A binder for this site on acylphosphatase from Pseudomonadota must solve a mixed chemical problem. Exposed tryptophans and prolines offer nonpolar surface, but they lie among arginines and backbone groups that need polar partners once water is displaced.

The target sequence is: MTGVYRFRVRGRVQGVGFRQATQRRASQLGLDGWVRNLADGSVEGLAAGAPAALERLRQWLQHGPPTAWVDALDWQADAEPVEAGAGYQVRR

The starting binder, a nanobody, is: QVQLQESGGGLVQPGGSLRLSCAASGFTSSIKGMSWVRQAPGEGREWVSSIDFVVDLPYYDDSVKGRFTIARDNVKNTLYLLMDSLKSDDTAVYYCTTKMKDPRTGRRYDVWGQGTQVTVSS

Structure prediction before any mutation:
Amino acid sequence: MTGVYRFRVRGRVQGVGFRQATQRRASQLGLDGWVRNLADGSVEGLAAGAPAALERLRQWLQHGPPTAWVDALDWQADAEPVEAGAGYQVRR
Amino acid sequence: QVQLQESGGGLVQPGGSLRLSCAASGFTSSIKGMSWVRQAPGEGREWVSSIDFVVDLPYYDDSVKGRFTIARDNVKNTLYLLMDSLKSDDTAVYYCTTKMKDPRTGRRYDVWGQGTQVTVSS
Repeated sequence: MTGVYRFRVRGRVQGVGFRQATQRRASQLGLDGWVRNLADGSVEGLAAGAPAALERLRQWLQHGPPTAWVDALDWQADAEPVEAGAGYQVRR
Repeated sequence: QVQLQESGGGLVQPGGSLRLSCAASGFTSSIKGMSWVRQAPGEGREWVSSIDFVVDLPYYDDSVKGRFTIARDNVKNTLYLLMDSLKSDDTAVYYCTTKMKDPRTGRRYDVWGQGTQVTVSS
């Protein structure tokens, strides 16, 4: 079974390697999707894959890499289709 | 408190190489990861690379991936940035930085070095 979730991370999360760390973690978990910086200083993304892998990503996003400080995570189911096997990408 | 000092910058030709160093001193045992950030004249700061000390994993901006290598020496408390295949666009002041939390108050703060100049002349 495959789920799709959209997330937004607020805090000191830009300029600290957050997107690249997210890409690595999501790829290790076999998730597809993308992550990008927003102009307001937050990071948003989309992740699709197995429910267990999505839950592991959600738990990791609550803290991020040690170079970052996460203040809040929004995590919501989404109906946006994601091509399975497309990989996890950093967007600008 | 933690202090950071960069060194190893200089003038190089395009295609050249440099190794930057960032010596960390003070209460360094609480550092969980470090970053290199650069700033060209008249521009904002640009993230270059980070390393996660807990799992020893490096991360790079796409513009430097494959050309730059971040590494550390735990014995010397020193962070390195090995820069190969340098381009004029790499000209900047390079800073090492870390984010810290005061264990007594929970206050978050950044520690920055003073920077080291890298100039790639064409």

All structures and effects on binding described here are computed rather than measured. Numbering runs sequentially along each chain, without an antibody scheme. Each candidate carries substitutions in the parent, the best binder so far.

## Candidate 1

Relative to the parent, p.Ser35Asp + p.Arg108Phe sharply lowers predicted affinity. In the parent, Arg108 of CDR3 lies against target Trp69 and forms a salt bridge with target Asp71, which phenylalanine cannot do. The new CDR1 carboxylate may also be costly, but no reliable pose emerges to show either effect.

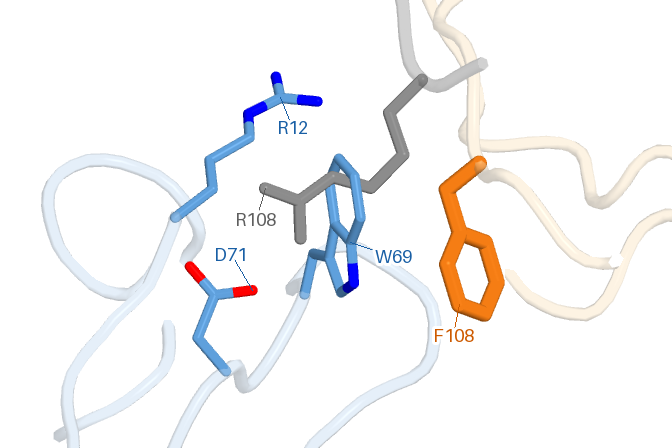
The p.Arg108Phe site, with the old side chain gray, the new one orange, and target Arg12, Trp69 and Asp71 blue. In every panel, a dashed line is a polar contact in that particular model; the discussion ignores those that don't recur across predictions.

## Candidate 2

The p.Arg108Pro variant is predicted to bind less strongly than the parent. Proline still meets target Trp69 and makes a backbone hydrogen bond to target Arg12, but the salt bridge to Asp71 disappears. That charge pair probably outweighs the new contacts.

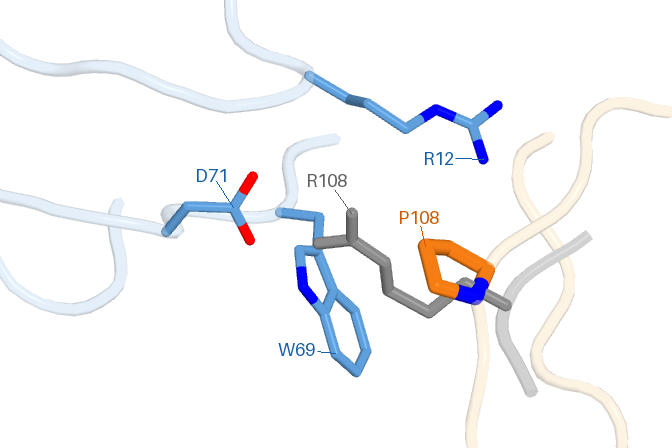
The p.Arg108Pro site with target Arg12, Trp69 and Asp71.

## Candidate 3

The computed verdict on p.Phe53Tyr is steady binding. Neither ring at this CDR2 position keeps contact with the target, so the added hydroxyl presumably has little to contribute.

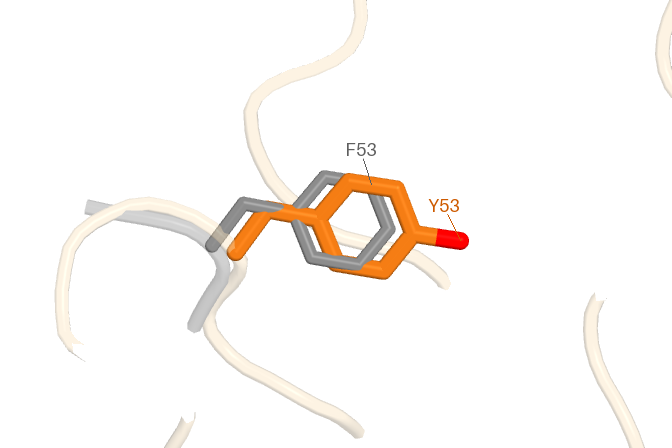
The p.Phe53Tyr site, with no target residue near enough to draw.

## Candidate 4

Against the parent, p.Lys32Ile + p.Gly33Asn + p.Leu57Tyr greatly reduces modelled affinity. The parent's Lys32 and Gly33 lie by target Pro66 and Thr67, and its Leu57 rests on target Arg24. Added bulk could crowd either patch, but the variant cannot be placed with confidence.

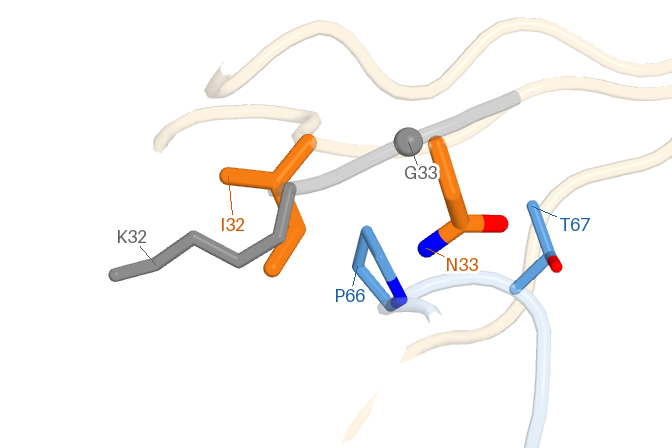
The p.Lys32Ile + p.Gly33Asn sites with target Pro66 and Thr67.

## Candidate 5

The p.Tyr59Gly + p.Arg108Ile + p.Tyr109Arg variant is expected to bind far less strongly than the parent. Glycine removes a CDR2 ring that covers target Gln20, Ala21 and Arg24, isoleucine cannot pair with target Asp71, and the new arginine may repel target Arg12. With the pose uncertain, any of these could be responsible.

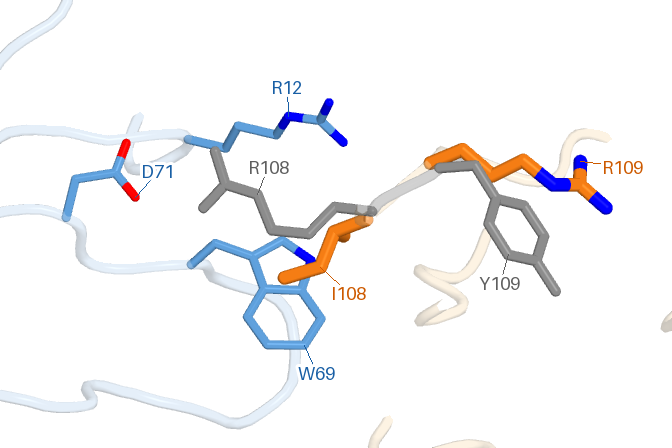
The p.Arg108Ile + p.Tyr109Arg sites, laid onto the parent's pose, with target Arg12, Trp69 and Asp71.

## Candidate 6

For p.Lys32Trp + p.Asp110Gln, predicted binding holds level. Binder position 110 trades a salt bridge with target Arg12 for a hydrogen bond to target Trp69, while the new tryptophan only grazes the surface. The binder shifts, its Ser50 leaving target Val16 for Pro66 and its Asp52 bonding to target Trp60. Gains and losses appear to cancel, and the parent is kept.

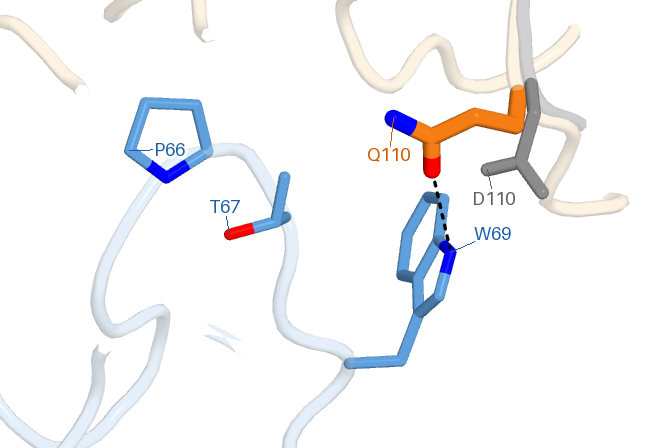
The p.Asp110Gln site with target Pro66, Thr67 and Trp69, the parent laid onto the new pose.

## Candidate 7

With the parent as baseline, p.Lys101Thr leaves predicted affinity about unchanged. The shorter CDR3 side chain scarcely reaches target Trp69, and binder Asp61 loses its salt bridge to target Arg92. Neither contact seems essential, and the substitution is not retained.

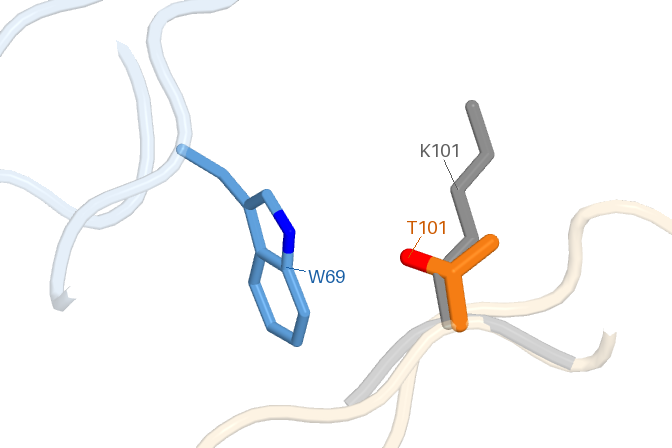
The p.Lys101Thr site with target Trp69.

## Candidate 8

In the model, p.Ser35Gln + p.Arg108Leu binds much more weakly than the parent. Leucine cannot supply the charge that pairs with target Asp71, and glutamine may be too large beside target Thr67. No dependable pose distinguishes these explanations.

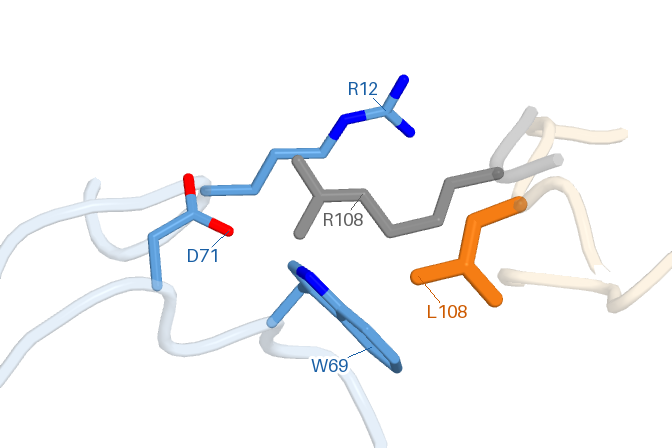
The p.Arg108Leu site with target Arg12, Trp69 and Asp71.

## Candidate 9

The computed verdict on p.Gly33His + p.Leu57Glu + p.Lys99Val is much worse binding. The parent's Lys99, in CDR3, stretches across target Arg12, Val16, Thr67 and Trp69, a reach that valine lacks. Bulk at binder position 33 or charge at 57 may also contribute, and the pose is unresolved.

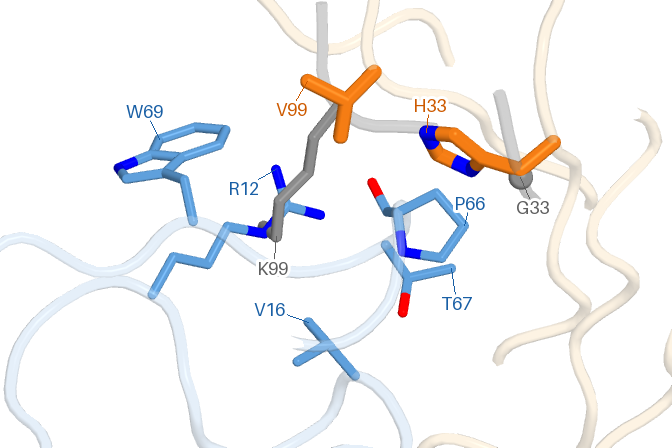
The p.Gly33His + p.Lys99Val sites with target Arg12, Val16, Pro66, Thr67 and Trp69.

## Candidate 10

Compared with the parent, p.Lys32Val + p.Ser50Asn lowers expected affinity. The parent's Ser50, in CDR2, hydrogen-bonds to the backbone of target Val16. Asparagine may fit poorly there, or valine may fall short of target Pro66, but no trustworthy pose is available.

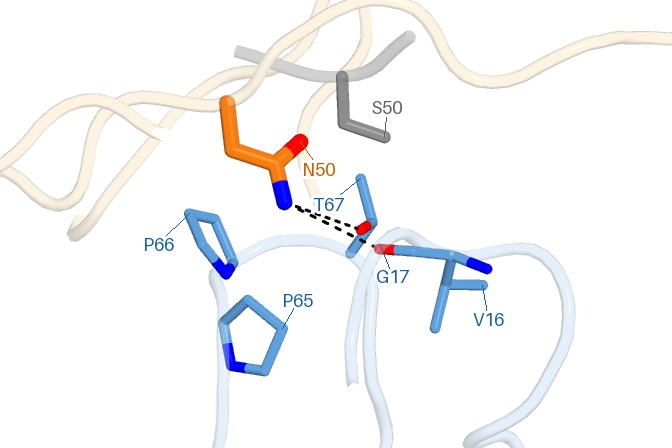
The p.Ser50Asn site with target Val16, Gly17, Pro65, Pro66 and Thr67.

## Candidate 11

The p.Val55Pro + p.Lys101Arg + p.Arg108Lys variant is predicted to bind far more strongly and becomes the parent. In CDR2, Pro55 meets target Arg25, where valine had no lasting contact. Binder Lys108 keeps target Trp69 and Asp71 without lying near the like charge of Arg12, while binder Arg101 only brushes Trp69.

The whole binder also moves. Its framework Trp47 gains target Thr67, its Ser50 leaves target Val16 for Pro66, and its Asp52 hydrogen-bonds to target Trp60. This seating may help, although a similar shift brings no net gain in candidate 6, and no single substitution can be credited.

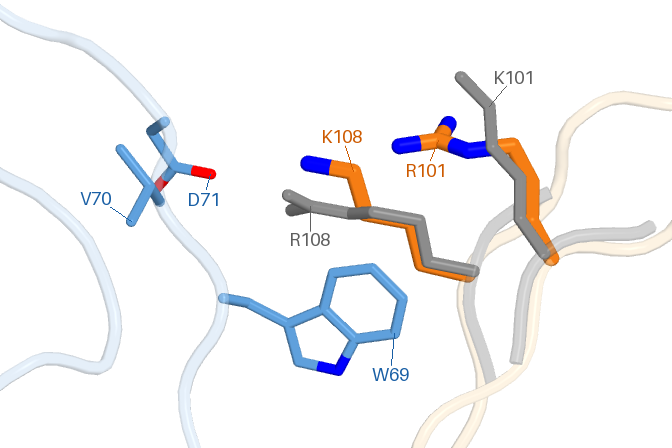
The p.Lys101Arg + p.Arg108Lys sites with target Trp69, Val70 and Asp71, the previous parent laid onto the new pose.

## Candidate 12

For p.Ser29Lys + p.Phe53Tyr + p.Leu57Ile, modelled binding is greatly worsened. Binder positions 29 and 53 make no stable target contact before or after. Binder Leu57 spans target Arg24 and Arg25, whereas isoleucine holds only Arg24, and the pose slips back toward the starting arrangement.

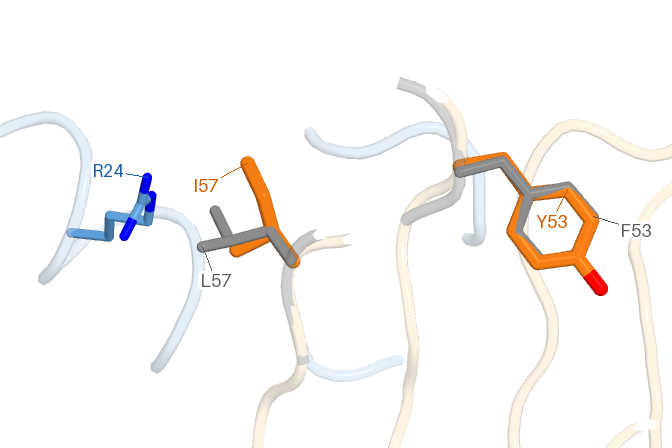
The p.Phe53Tyr + p.Leu57Ile sites with target Arg24, the parent laid onto the new pose.

## Candidate 13

Relative to the parent, p.Ser50Tyr + p.Asp110Lys steeply lowers predicted affinity. Lysine puts a positive charge where aspartate pairs with target Arg12, and tyrosine needs far more room than serine beside target Pro66. Repulsion and crowding are both plausible, though the variant finds no convincing pose.

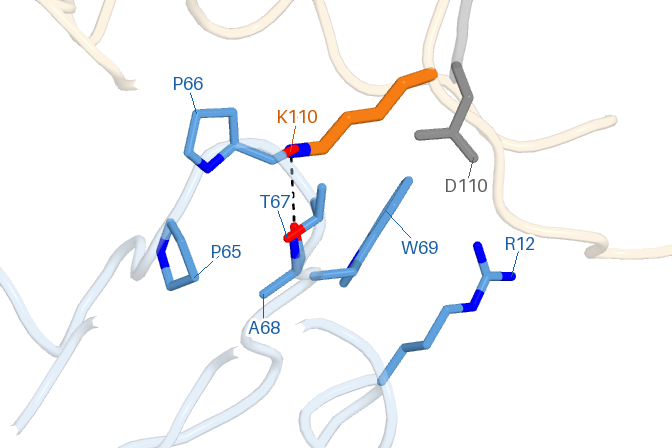
The p.Asp110Lys site with target Arg12 and Pro65 through Trp69.

## Candidate 14

The p.Leu57Ile variant is expected to bind much less strongly than the parent. Contact with target Arg25 is again lost, the pose shifts, and binder Asp52 releases target Trp60. This substitution alone could therefore account for candidate 12. Isoleucine branches nearer the backbone than leucine, so shape seems to matter here beyond hydrophobicity.

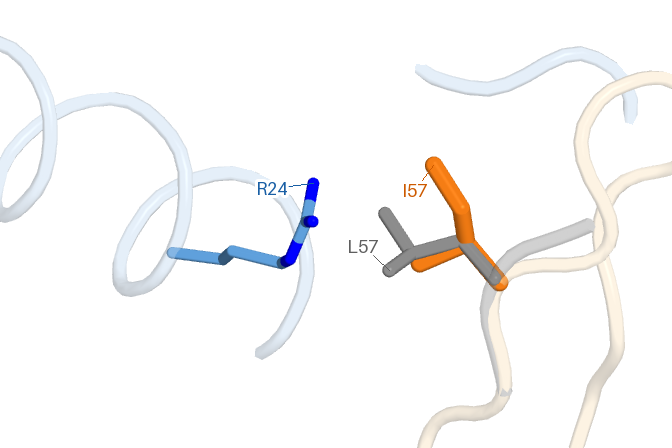
The p.Leu57Ile site with target Arg24, the parent laid onto the new pose.

## Candidate 15

The computed verdict on p.Pro58Thr + p.Lys108Arg is improved binding, and both are carried forward. Binder position 58 keeps its backbone hydrogen bond to target Arg24, and the restored arginine meets target Trp69 and Asp71 as lysine does. These unchanged contacts do not explain the gain.

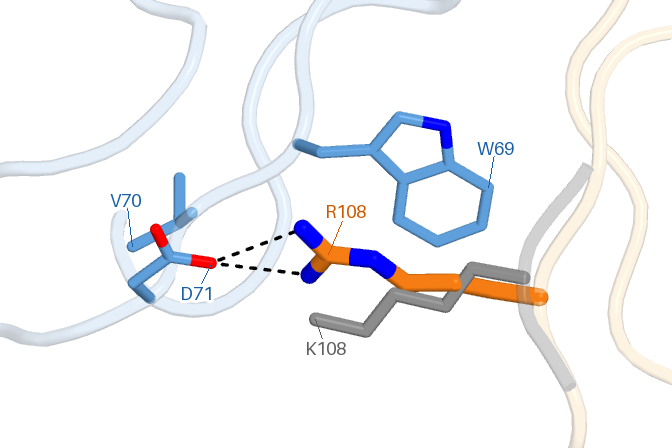
The p.Lys108Arg site with target Trp69, Val70 and Asp71.

## Candidate 16

Against the parent, p.Pro55Val raises predicted affinity and is retained. Valine keeps the contact with target Arg25, adds target Trp60 and makes a backbone hydrogen bond to target Gln28. Removing the proline ring frees the backbone and restores its amide hydrogen, which may permit that bond. The same valine has no steady partner in the starting design, so its value apparently depends on the pose.

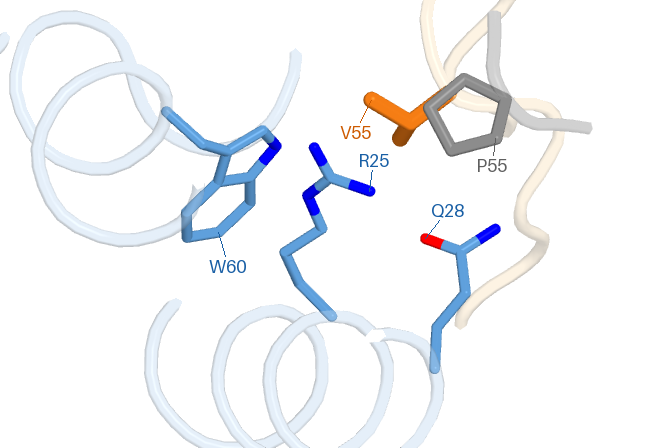
The p.Pro55Val site with target Arg25, Gln28 and Trp60.

## Candidate 17

In the model, p.Ser35Thr + p.Ser50Met + p.Ile51Leu binds less strongly than the parent. Methionine touches target Gly17, Pro65 and Thr67 in place of Pro66, while the other two new residues make little contact. The binder shifts, separating its Asp52 from target Trp60 and its Val55 from target Arg25. The longer side chain may displace CDR2, but its effect is not isolated.

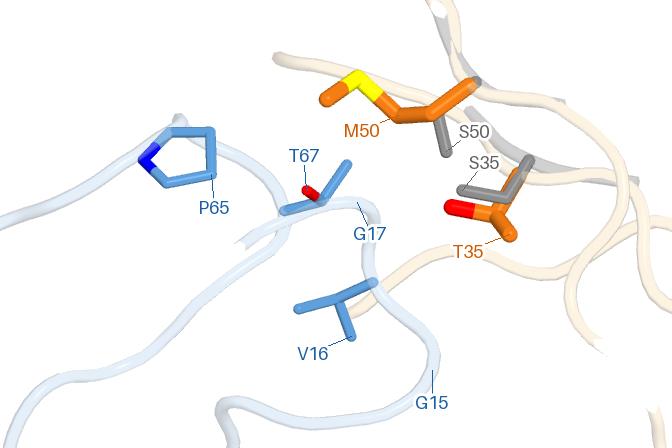
The p.Ser35Thr + p.Ser50Met sites with target Gly15, Val16, Gly17, Pro65 and Thr67, the parent laid onto the new pose.

## What the site asks of a binder

The best design is candidate 16: QVQLQESGGGLVQPGGSLRLSCAASGFTSSIKGMSWVRQAPGEGREWVSSIDFVVDLTYYDDSVKGRFTIARDNVKNTLYLLMDSLKSDDTAVYYCTTKMRDPRTGRRYDVWGQGTQVTVSS

It is predicted to bind far better than the start, with a confidently modelled interface. Because binder positions 55 and 108 revert, its only net change is p.Pro58Thr + p.Lys101Arg. Neither new side chain makes a prominent target contact, which suggests an indirect effect on how the binder sits.

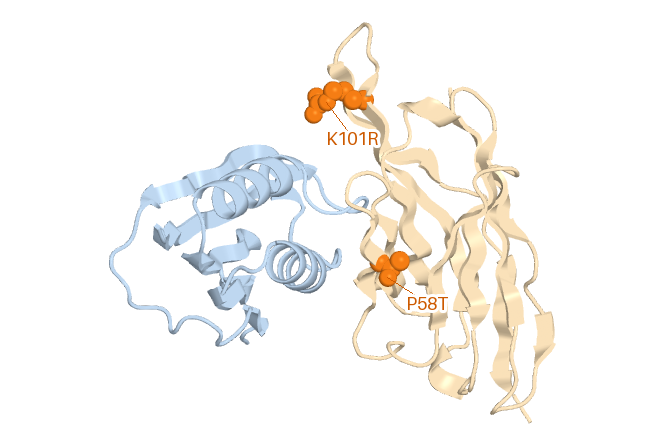
The final complex, with the target pale blue, the binder pale orange and the side chains of p.Pro58Thr + p.Lys101Arg as orange spheres.

Along the target helix bearing Arg24, Arg25 and Gln28, the predictions favor nonpolar packing by binder Val55, Leu57 and Tyr59, with backbone hydrogen bonds from positions 55 and 58. Nearby, the favored pose places binder Trp47 over target Val16 and Gly17, the binder's small Ser50 against target Pro66, and its Asp52 in a hydrogen bond with target Trp60.

In CDR3 they favor charged side chains: Lys99 reaching the target backbone at His63, Pro65 and Ala68, a positive residue at 108 for target Trp69 and Asp71, and Asp110 opposite target Arg12, although glutamine is tolerated there in one combination.

The clearest binder choices to avoid are isoleucine at 57, proline at 108 and, in the final pose, proline at 55. Other uncharged residues at 108, larger residues at 33, 35 or 50, and lysine at 110 are also predicted to do poorly, but that evidence comes only from combined substitutions.